# Designing a nanobody against a RelE/StbE family toxin

The target is a bacterial type II toxin-antitoxin system mRNA interferase toxin of the RelE/StbE family.

Target sequence: MTDFRIFETDQFQEDLKQIARSGMPKILHKLSEYVYPQLRSNPATGANIKRLKGQYSDLWRYRIGAWRFFYRIDEKSRVVSMVTAVHRSSPY

Starting nanobody, numbered sequentially along the chain: EVQLVESGGGLVQPGGSLTLSCAASGFDIEDFYMAWYRQAPGKKRELVAGINLDGSANYADSVKGRFTISRDNAKNSVYLQMNSLRAEDTAVYYCAAKLEIRGYPGPGIYWGQGTLVTVSS

Predicted complex (target, then binder):
Amino acid sequence: MTDFRIFETDQFQEDLKQIARSGMPKILHKLSEYVYPQLRSNPATGANIKRLKGQYSDLWRYRIGAWRFFYRIDEKSRVVSMVTAVHRSSPY
Amino acid sequence: EVQLVESGGGLVQPGGSLTLSCAASGFDIEDFYMAWYRQAPGKKRELVAGINLDGSANYADSVKGRFTISRDNAKNSVYLQMNSLRAEDTAVYYCAAKLEIRGYPGPGIYWGQGTLVTVSS
């Protein structure tokens, strides 16, 4: 089975730049070393993975440490599109 | 179907206490910032208290030290403990759920129907 490709949206790239300027840049290494390999292999299944419900039901989220990475899966094209990153303590 | 259902409102004397509850269905609150807003007659709806995914909370200055927001993700519920109530706290209280997803066109905020709190002597 062919691995999924990761596509980072413009918004997600802006989120990563903000993380890099923050006091919490270590999550960027975890993204590349743990999150992306899992999403390339199987983006729909894992202890850290959940599909959202309701009007967000086309979104998935990967939870690692204090971070949630939201993404979409295109099964036909086998692309995982990274949408945004959210810290669990972030203000609303 | 997404729902937020508030309960626990009522009539209470100044200095009294009430606990508001908000039960969510159709989605899991664990991924959402949860909040209580209130709207008094003739006034704009205002934020009362909010609670982040990690349980850290923020409060309007007018309620600090008197109100406590909490969440129970296992019960899919959010609470507002209101102590030392004053006449100025009289309002309809609304539960809200927000998930900020930039670059994704979603509903923004889910709202409950509200529960009335009346504080009068």
């Amino acid at each position: 089975m062919t691995d999924f490709r990761i596509f980072e949206t413009d918004q997600f790239q802006e989120d990563l730049k903000q993380i890099a300027r923050s006091g919490m840049p270590k999550i960027l290494h975890k993204l590349s070393e743990y999150v992306y390999p899992q999403l390339r292999s199987n983006p729909a299944t894992g202890a850290n993975i959940k599909r959202l419900k309701g009007q967000y039901s086309d979104l998935w989220r990967y939870r690692i440490g204090a971070w949630r990475f939201f993404y979409r899966i295109d099964e036909k094209s086998r692309v995982v599109s990274m949408v945004t990153a959210v810290h669990r303590s972030s203000p609303y | 179907e997404v729902q937020l259902v508030e309960s626990g409102g009522g009539l209470v004397q100044p200095g009294g206490s009430l606990t508001l509850s908000c039960a969510a269905s159709g989605f899991d609150i664990e991924d959402f910032y949860m909040a209580w807003y209130r709207q008094a007659p003739g006034k704009k709806r205002e934020l009362v208290a909010g609670i982040n995914l990690d349980g850290s909370a923020n409060y309007a200055d007018s309620v600090k030290g008197r109100f406590t927001i909490s969440r129970d993700n296992a019960k899919n519920s959010v609470y507002l403990q209101m102590n030392s109530l004053r006449a100025e706290d009289t309002a309809v209280y609304y539960c809200a759920a927000k998930l900020e997803i930039r670059g994704y066109p979603g509903p923004g905020i889910y709202w409950g129907q509200g529960t009335l709190v009346t504080v009068s002597s």

All structures and binding outcomes here are computed predictions, not measurements.

## 1. E30W/P107V

Problem: In the starting design, the first reference, CDR1 Glu30 forms salt bridges with target Lys50, Arg61 and Arg63, while CDR3 Pro107 rests against target Gln55 and Tyr56. Is predicted binding tighter, looser or the same with E30W/P107V?

Solution: Looser. No reliable bound arrangement emerges, so the new contacts are unknown. Removing an acid from a basic patch is a plausible cause, but neither mutation is tested alone.

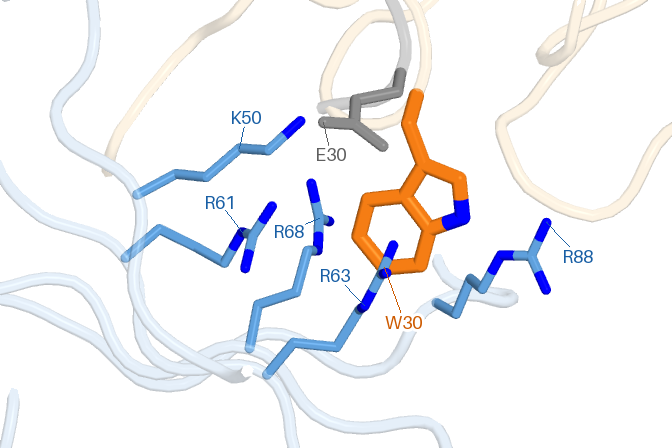
E30W beside target Lys50, Arg61 and Arg63, with the old side chain gray, the new one orange and target residues blue. Dashes in these pictures mark polar contacts in a single prediction; the text counts only contacts that most of the models share.

## 2. D31N/Y33N

Problem: In CDR1, Asp31 pairs with target Arg61 and Arg68, and Tyr33 lies against target Tyr92. Could D31N/Y33N boost predicted affinity?

Solution: No, it likely reduces it. Asn31 only grazes target Leu52 and the two arginines, while Asn33 keeps the Tyr92 contact and hydrogen-bonds to the target's Ser90 backbone. The lost charge may be responsible, though the lost ring could also matter.

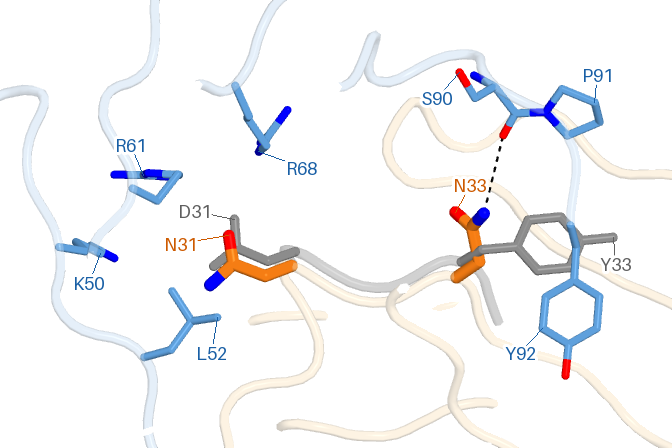
D31N/Y33N with target Arg61, Arg68, Ser90 and Tyr92.

## 3. L99S

Problem: CDR3 Leu99 contacts target Tyr56 and Phe70. Is the nanobody predicted to bind better with L99S?

Solution: Yes, better, and this becomes the reference. Ser99 stays against target Tyr56 and adds a hydrogen bond to it. Binder Glu100, Ile101 and Arg102 gain contacts with target Val86, Phe70 and Thr84, respectively, suggesting that a small polar residue lets the loop settle.

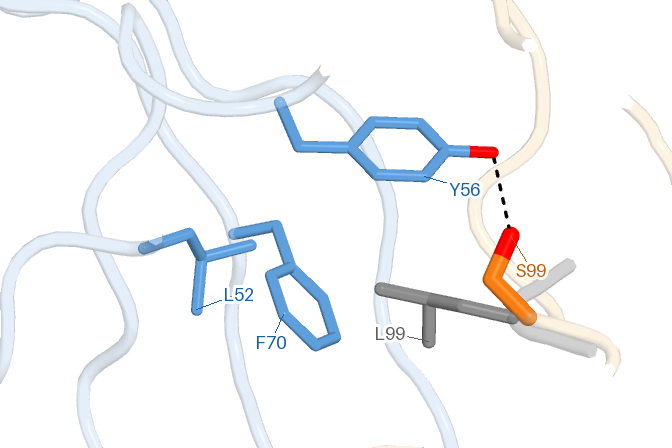
L99S with target Leu52, Tyr56 and Phe70.

## 4. I101H

Problem: CDR3 Ile101 sits among target Tyr56, Leu59, Phe70 and Thr84. What is the predicted binding outcome of I101H?

Solution: Greatly impaired binding. The complex cannot be modelled with confidence, but polar histidine probably suits this largely hydrophobic pocket poorly.

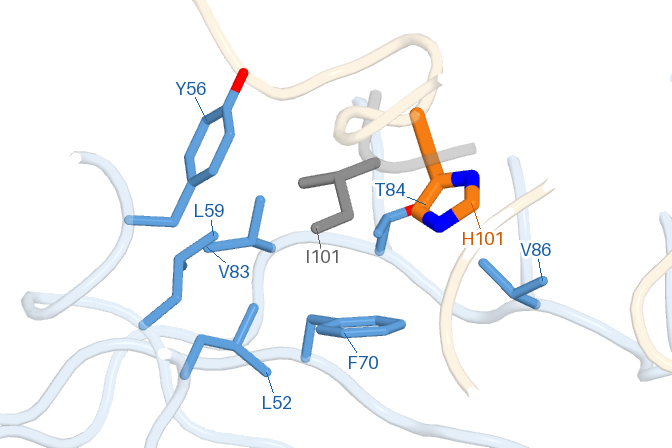
I101H with target Tyr56, Leu59, Phe70 and Thr84.

## 5. E100L/R102P

Problem: CDR3 Glu100 touches target Val86. Its neighbour Arg102 contacts target Gln11, pairs with Asp15, and hydrogen-bonds to Thr84 and the Ala85 backbone. Is predicted binding lost with E100L/R102P?

Solution: Yes, it declines. Leu100 still meets target Val86, and Pro102 touches target Gln11 and Thr84, but arginine's polar bonds disappear, as does binder Ser99's hydrogen bond. Those losses may explain the result, although this trial cannot separate the mutations.

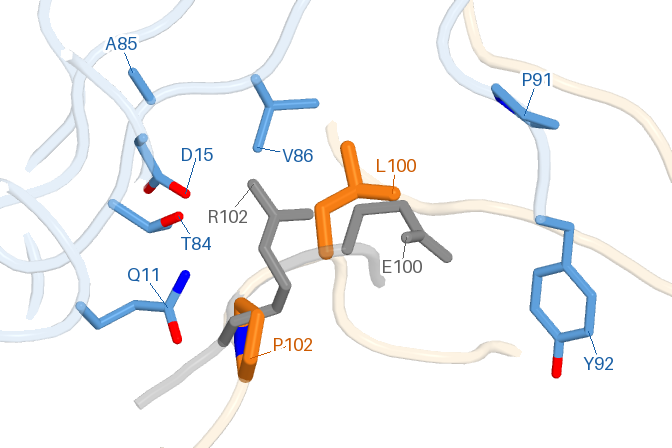
E100L/R102P with target Gln11, Asp15, Thr84 and Val86.

## 6. S99W

Problem: CDR3 Ser99 touches and hydrogen-bonds to target Tyr56. Does S99W make predicted binding tighter, looser or the same?

Solution: Much looser. Trp99 reaches target Phe70 and Tyr92 and bonds to Tyr56 through its own backbone, but binder Asp31 loses its salt bridge to target Arg61. The bulky ring probably displaces other parts of the interface.

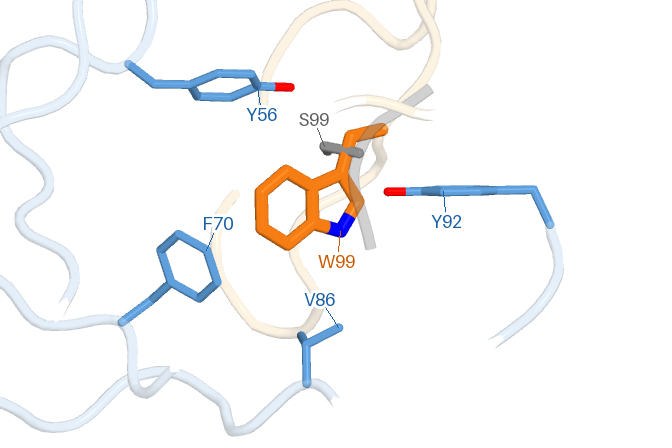
S99W with target Tyr56, Phe70 and Tyr92.

## 7. Y104W

Problem: CDR3 Tyr104 lies against target Tyr56, Leu59 and Arg72 and hydrogen-bonds to Asp58. Could Y104W raise predicted affinity?

Solution: No, it likely stays level, and the reference keeps tyrosine. Trp104 retains the packing and adds target Val83 but gives up the hydrogen bond, apparently an even trade.

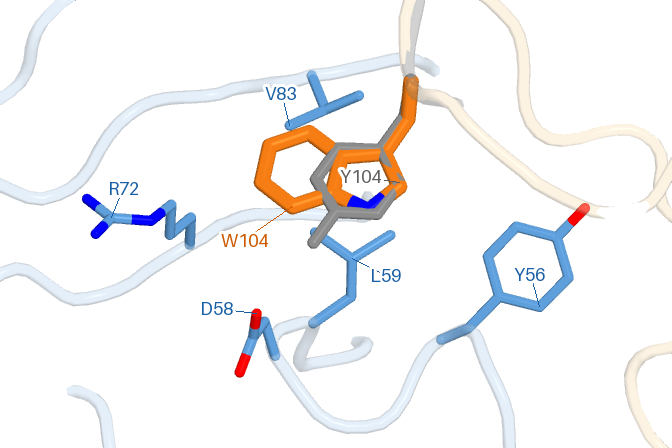
Y104W with target Tyr56, Asp58, Leu59, Arg72 and Val83.

## 8. I101L

Problem: CDR3 Ile101 occupies the pocket of target Tyr56, Leu59, Phe70 and Thr84. Is modelled binding better with I101L?

Solution: No, far worse. Leu101 keeps only target Phe70, and binder residues 99, 100 and 102 each lose a contact. Since leucine is similarly sized and hydrophobic, the pocket seems to select for isoleucine's branching.

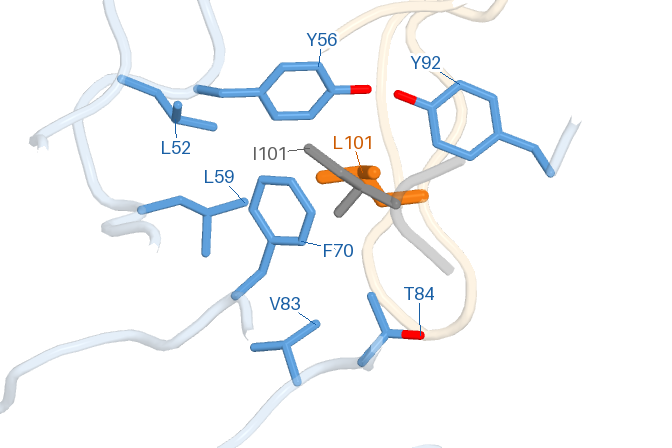
I101L with target Tyr56, Leu59, Phe70 and Thr84.

## 9. F32M/D54Y

Problem: CDR1 Phe32 touches target Tyr56. CDR2 Asp54 contacts target Arg88 and Ser89, bonding backbone to backbone with Arg88. Is predicted binding lost with F32M/D54Y?

Solution: Yes, it declines. Met32 finds no lasting contact. Tyr54 touches target Arg88 and hydrogen-bonds to Arg68, but binder residues 53 and 54 lose their backbone bonds to Arg88. Either a disturbed CDR2 or the missing Phe32 ring could be responsible.

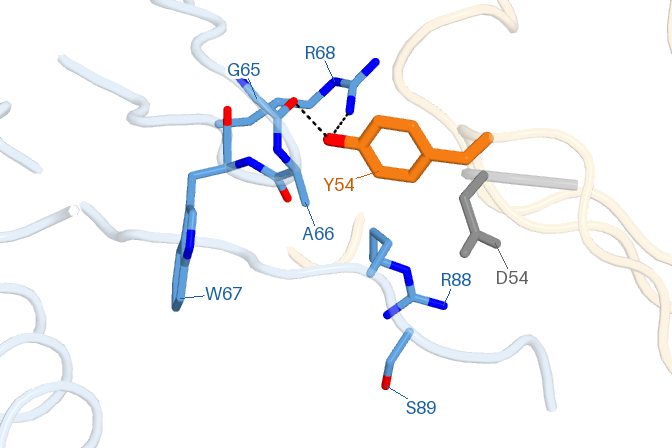
D54Y with target Arg68, Arg88 and Ser89.

## 10. E100L

Problem: CDR3 Glu100 rests on target Val86. How does E100L alone affect predicted binding?

Solution: It improves greatly, giving a new reference. Leu100 spans target Val86 and Tyr92, and binder Gly108 gains a backbone hydrogen bond to target Tyr56. This nonpolar surface probably prefers leucine to a charge, which points to R102P as the liability in trial 5.

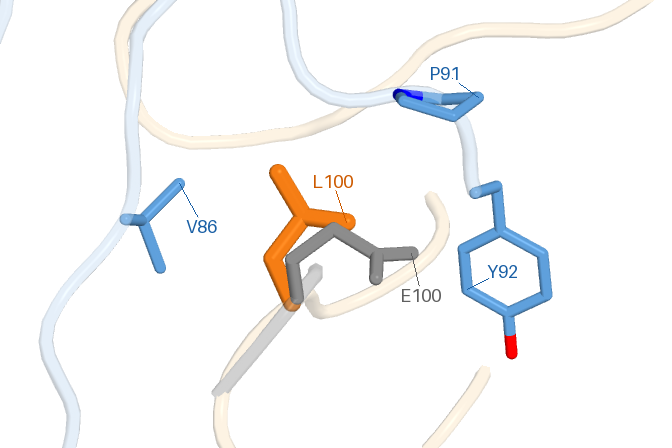
E100L with target Val86, Pro91 and Tyr92.

## 11. D31E/D54G

Problem: CDR1 Asp31 now pairs with target Lys50, Arg61 and Arg68, and CDR2 Asp54 meets target Arg88 and Ser89. Is computed binding tighter, looser or the same with D31E/D54G?

Solution: Tighter, and both mutations join the reference. Glu31 lies along target Arg61 and keeps both arginine salt bridges, though not the one to Lys50. Binder Gly54 retains only the backbone bond to target Arg88. The longer acid may fit better, or glycine may relax CDR2, but neither effect is isolated.

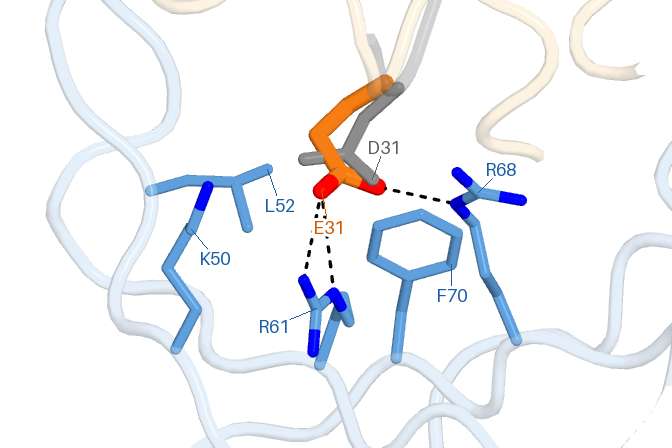
D31E with target Lys50, Arg61 and Arg68.

## 12. S99L

Problem: CDR3 Ser99 hydrogen-bonds to target Tyr56. Could S99L boost predicted affinity in this reference?

Solution: No, it likely reduces it sharply. Leu99 touches target Leu52, Tyr56 and Phe70 without the hydrogen bond. Binder Glu30 loses target Arg61 and binder Leu100 loses target Val86, suggesting that extra bulk here spoils the fit elsewhere.

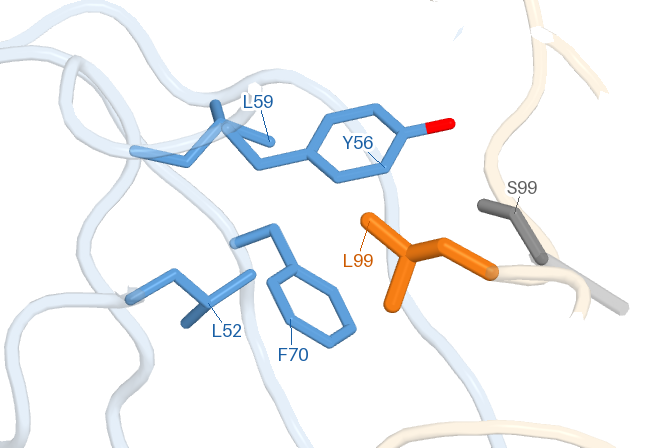
S99L with target Leu52, Tyr56 and Phe70.

## 13. G26Y

Problem: CDR1 Gly26 shares a backbone hydrogen bond with target Gly54. Is the nanobody expected to bind better with G26Y?

Solution: No, about the same, so glycine stays. Tyr26 loses that bond and merely brushes target Lys53 and Gly54, suggesting that this position contributes little.

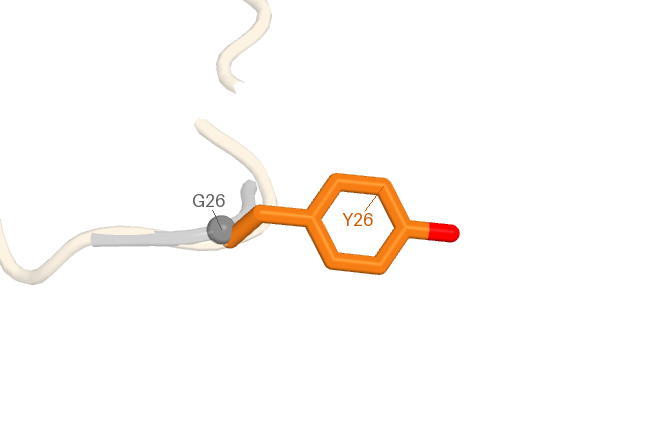
G26Y, with no target residue near enough to be drawn.

## 14. Y33T/S99R

Problem: CDR1 Tyr33 contacts target Tyr92, and CDR3 Ser99 bonds to target Tyr56. Is predicted binding lost with Y33T/S99R?

Solution: Yes, it falls steeply. Both new residues keep those contacts, but binder Leu100 loses target Tyr92, and binder Pro107 and Gly108 lose target Tyr56. Arginine may crowd CDR3, though Thr33 could share responsibility.

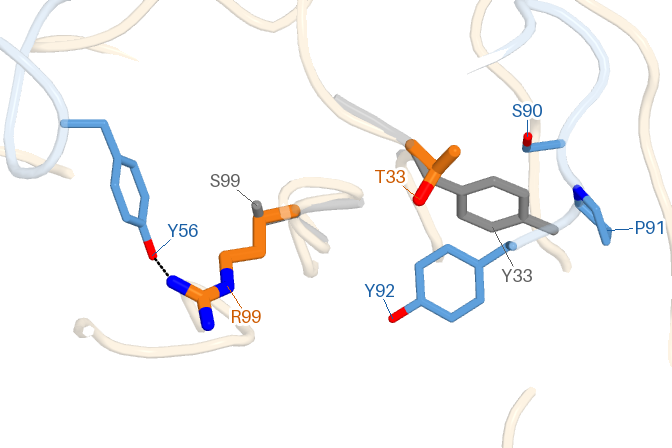
Y33T/S99R with target Tyr56 and Tyr92.

## 15. L100F/R102V

Problem: In CDR3, Leu100 touches target Val86 and Tyr92, while Arg102 engages target Gln11, Asp15, Thr84 and Ala85. What binding outcome is predicted for L100F/R102V?

Solution: Greatly impaired binding. Phe100 keeps target Val86 but exchanges Tyr92 for Ser90 and Pro91, and Val102 reaches only target Gln11. Losing arginine's polar bonds probably hurts, although phenylalanine's share is unknown.

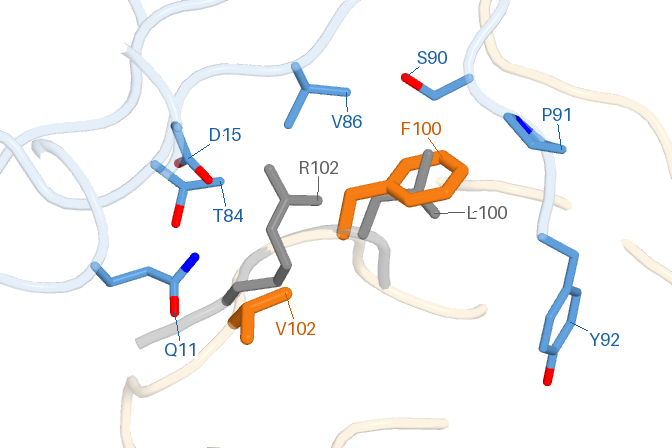
L100F/R102V with target Gln11, Asp15, Val86 and Tyr92.

## 16. R102L/Y110E

Problem: In CDR3, Arg102 touches target Gln11 and bonds to Asp15, Thr84 and Ala85, while Tyr110 lies against target Gln55 and bonds to its backbone. Is predicted binding tighter, looser or the same with R102L/Y110E?

Solution: Much looser. Leu102 retains only target Gln11, and Glu110 hydrogen-bonds to target Gln55. Binder Pro107 and Gly108 lose target Tyr56. Arginine's loss is again a suspect, but again accompanies another mutation.

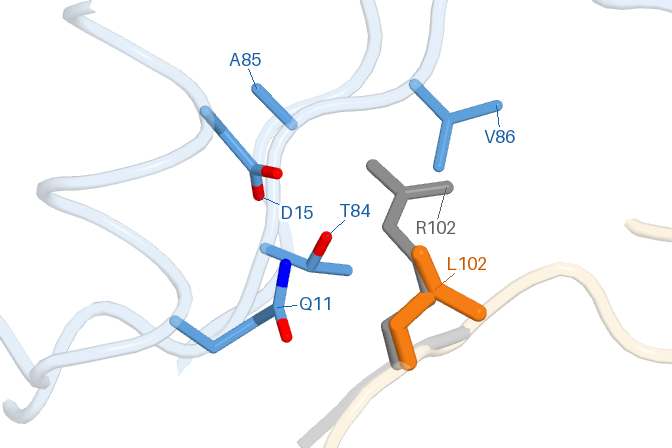
R102L with target Gln11, Asp15, Thr84 and Ala85.

## 17. S99V

Problem: CDR3 Ser99 sits against target Tyr56 and hydrogen-bonds to it. Could S99V increase computed affinity?

Solution: No, it likely lowers it greatly. Val99 still touches target Tyr56 but lacks the hydrogen bond, and binder Phe32 loses that tyrosine. Modest size seems insufficient, so serine's hydroxyl or unbranched shape probably matters too.

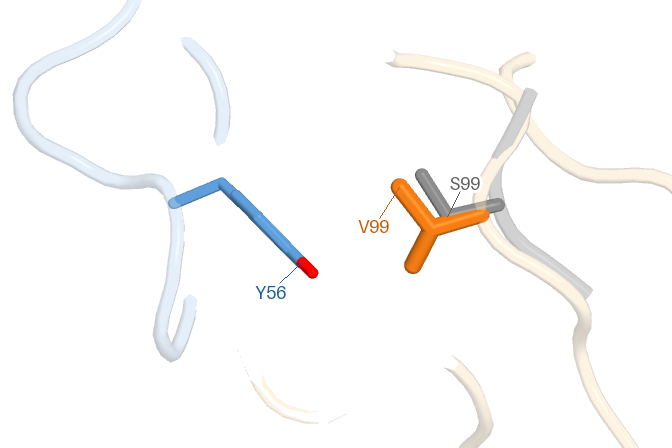
S99V with target Tyr56.

## 18. Y33K

Problem: CDR1 Tyr33 leans on target Tyr92. Is the nanobody predicted to bind better with Y33K?

Solution: No, about the same, so the reference stands. Lys33 contacts target Ser90, Pro91 and Tyr92, hydrogen-bonding to Ser90 and the Pro91 backbone. Contacts lost by binder Glu30, Phe32 and Leu100 may offset these gains.

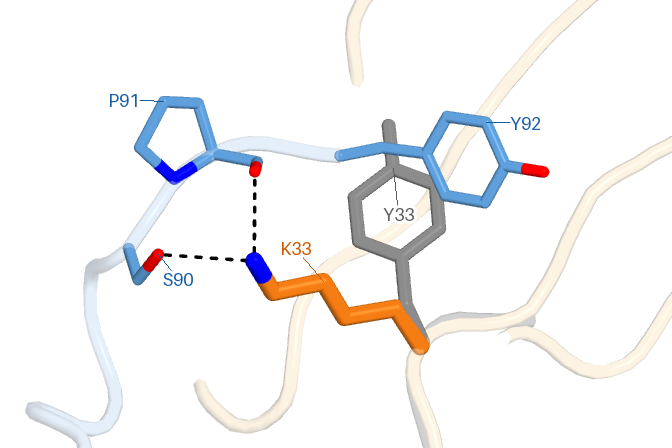
Y33K with target Ser90, Pro91 and Tyr92.

## What the predictions favor

The best design carries D31E/D54G/L99S/E100L. It is predicted to bind far better than the start, with a confidently modelled interface.

Final sequence: EVQLVESGGGLVQPGGSLTLSCAASGFDIEEFYMAWYRQAPGKKRELVAGINLGGSANYADSVKGRFTISRDNAKNSVYLQMNSLRAEDTAVYYCAAKSLIRGYPGPGIYWGQGTLVTVSS

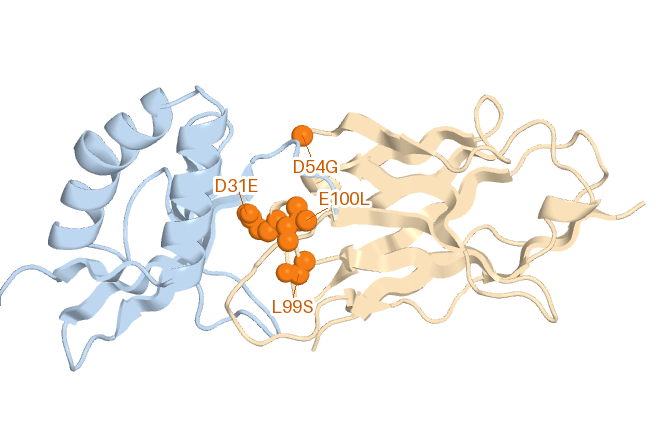
The final complex, with the target pale blue, the binder pale orange and side chains that differ from the start as orange spheres.

The predictions favor a CDR3 closely fitted around target Tyr56: small, polar serine at 99, hydrophobic leucine at 100 and isoleucine at 101. Arginine at 102 appears valuable opposite target Asp15, although it is only replaced in double mutations. Position 104 accepts tyrosine or tryptophan.

Elsewhere, they favor acids at binder positions 30 and 31 facing the target's basic patch, and a CDR2 backbone paired with target Arg88, though this evidence also comes from double mutations. They disfavor larger residues at 99, leucine or histidine at 101, and removal of these charged partners. Above all, they caution against adding local contacts at the expense of the surrounding interface.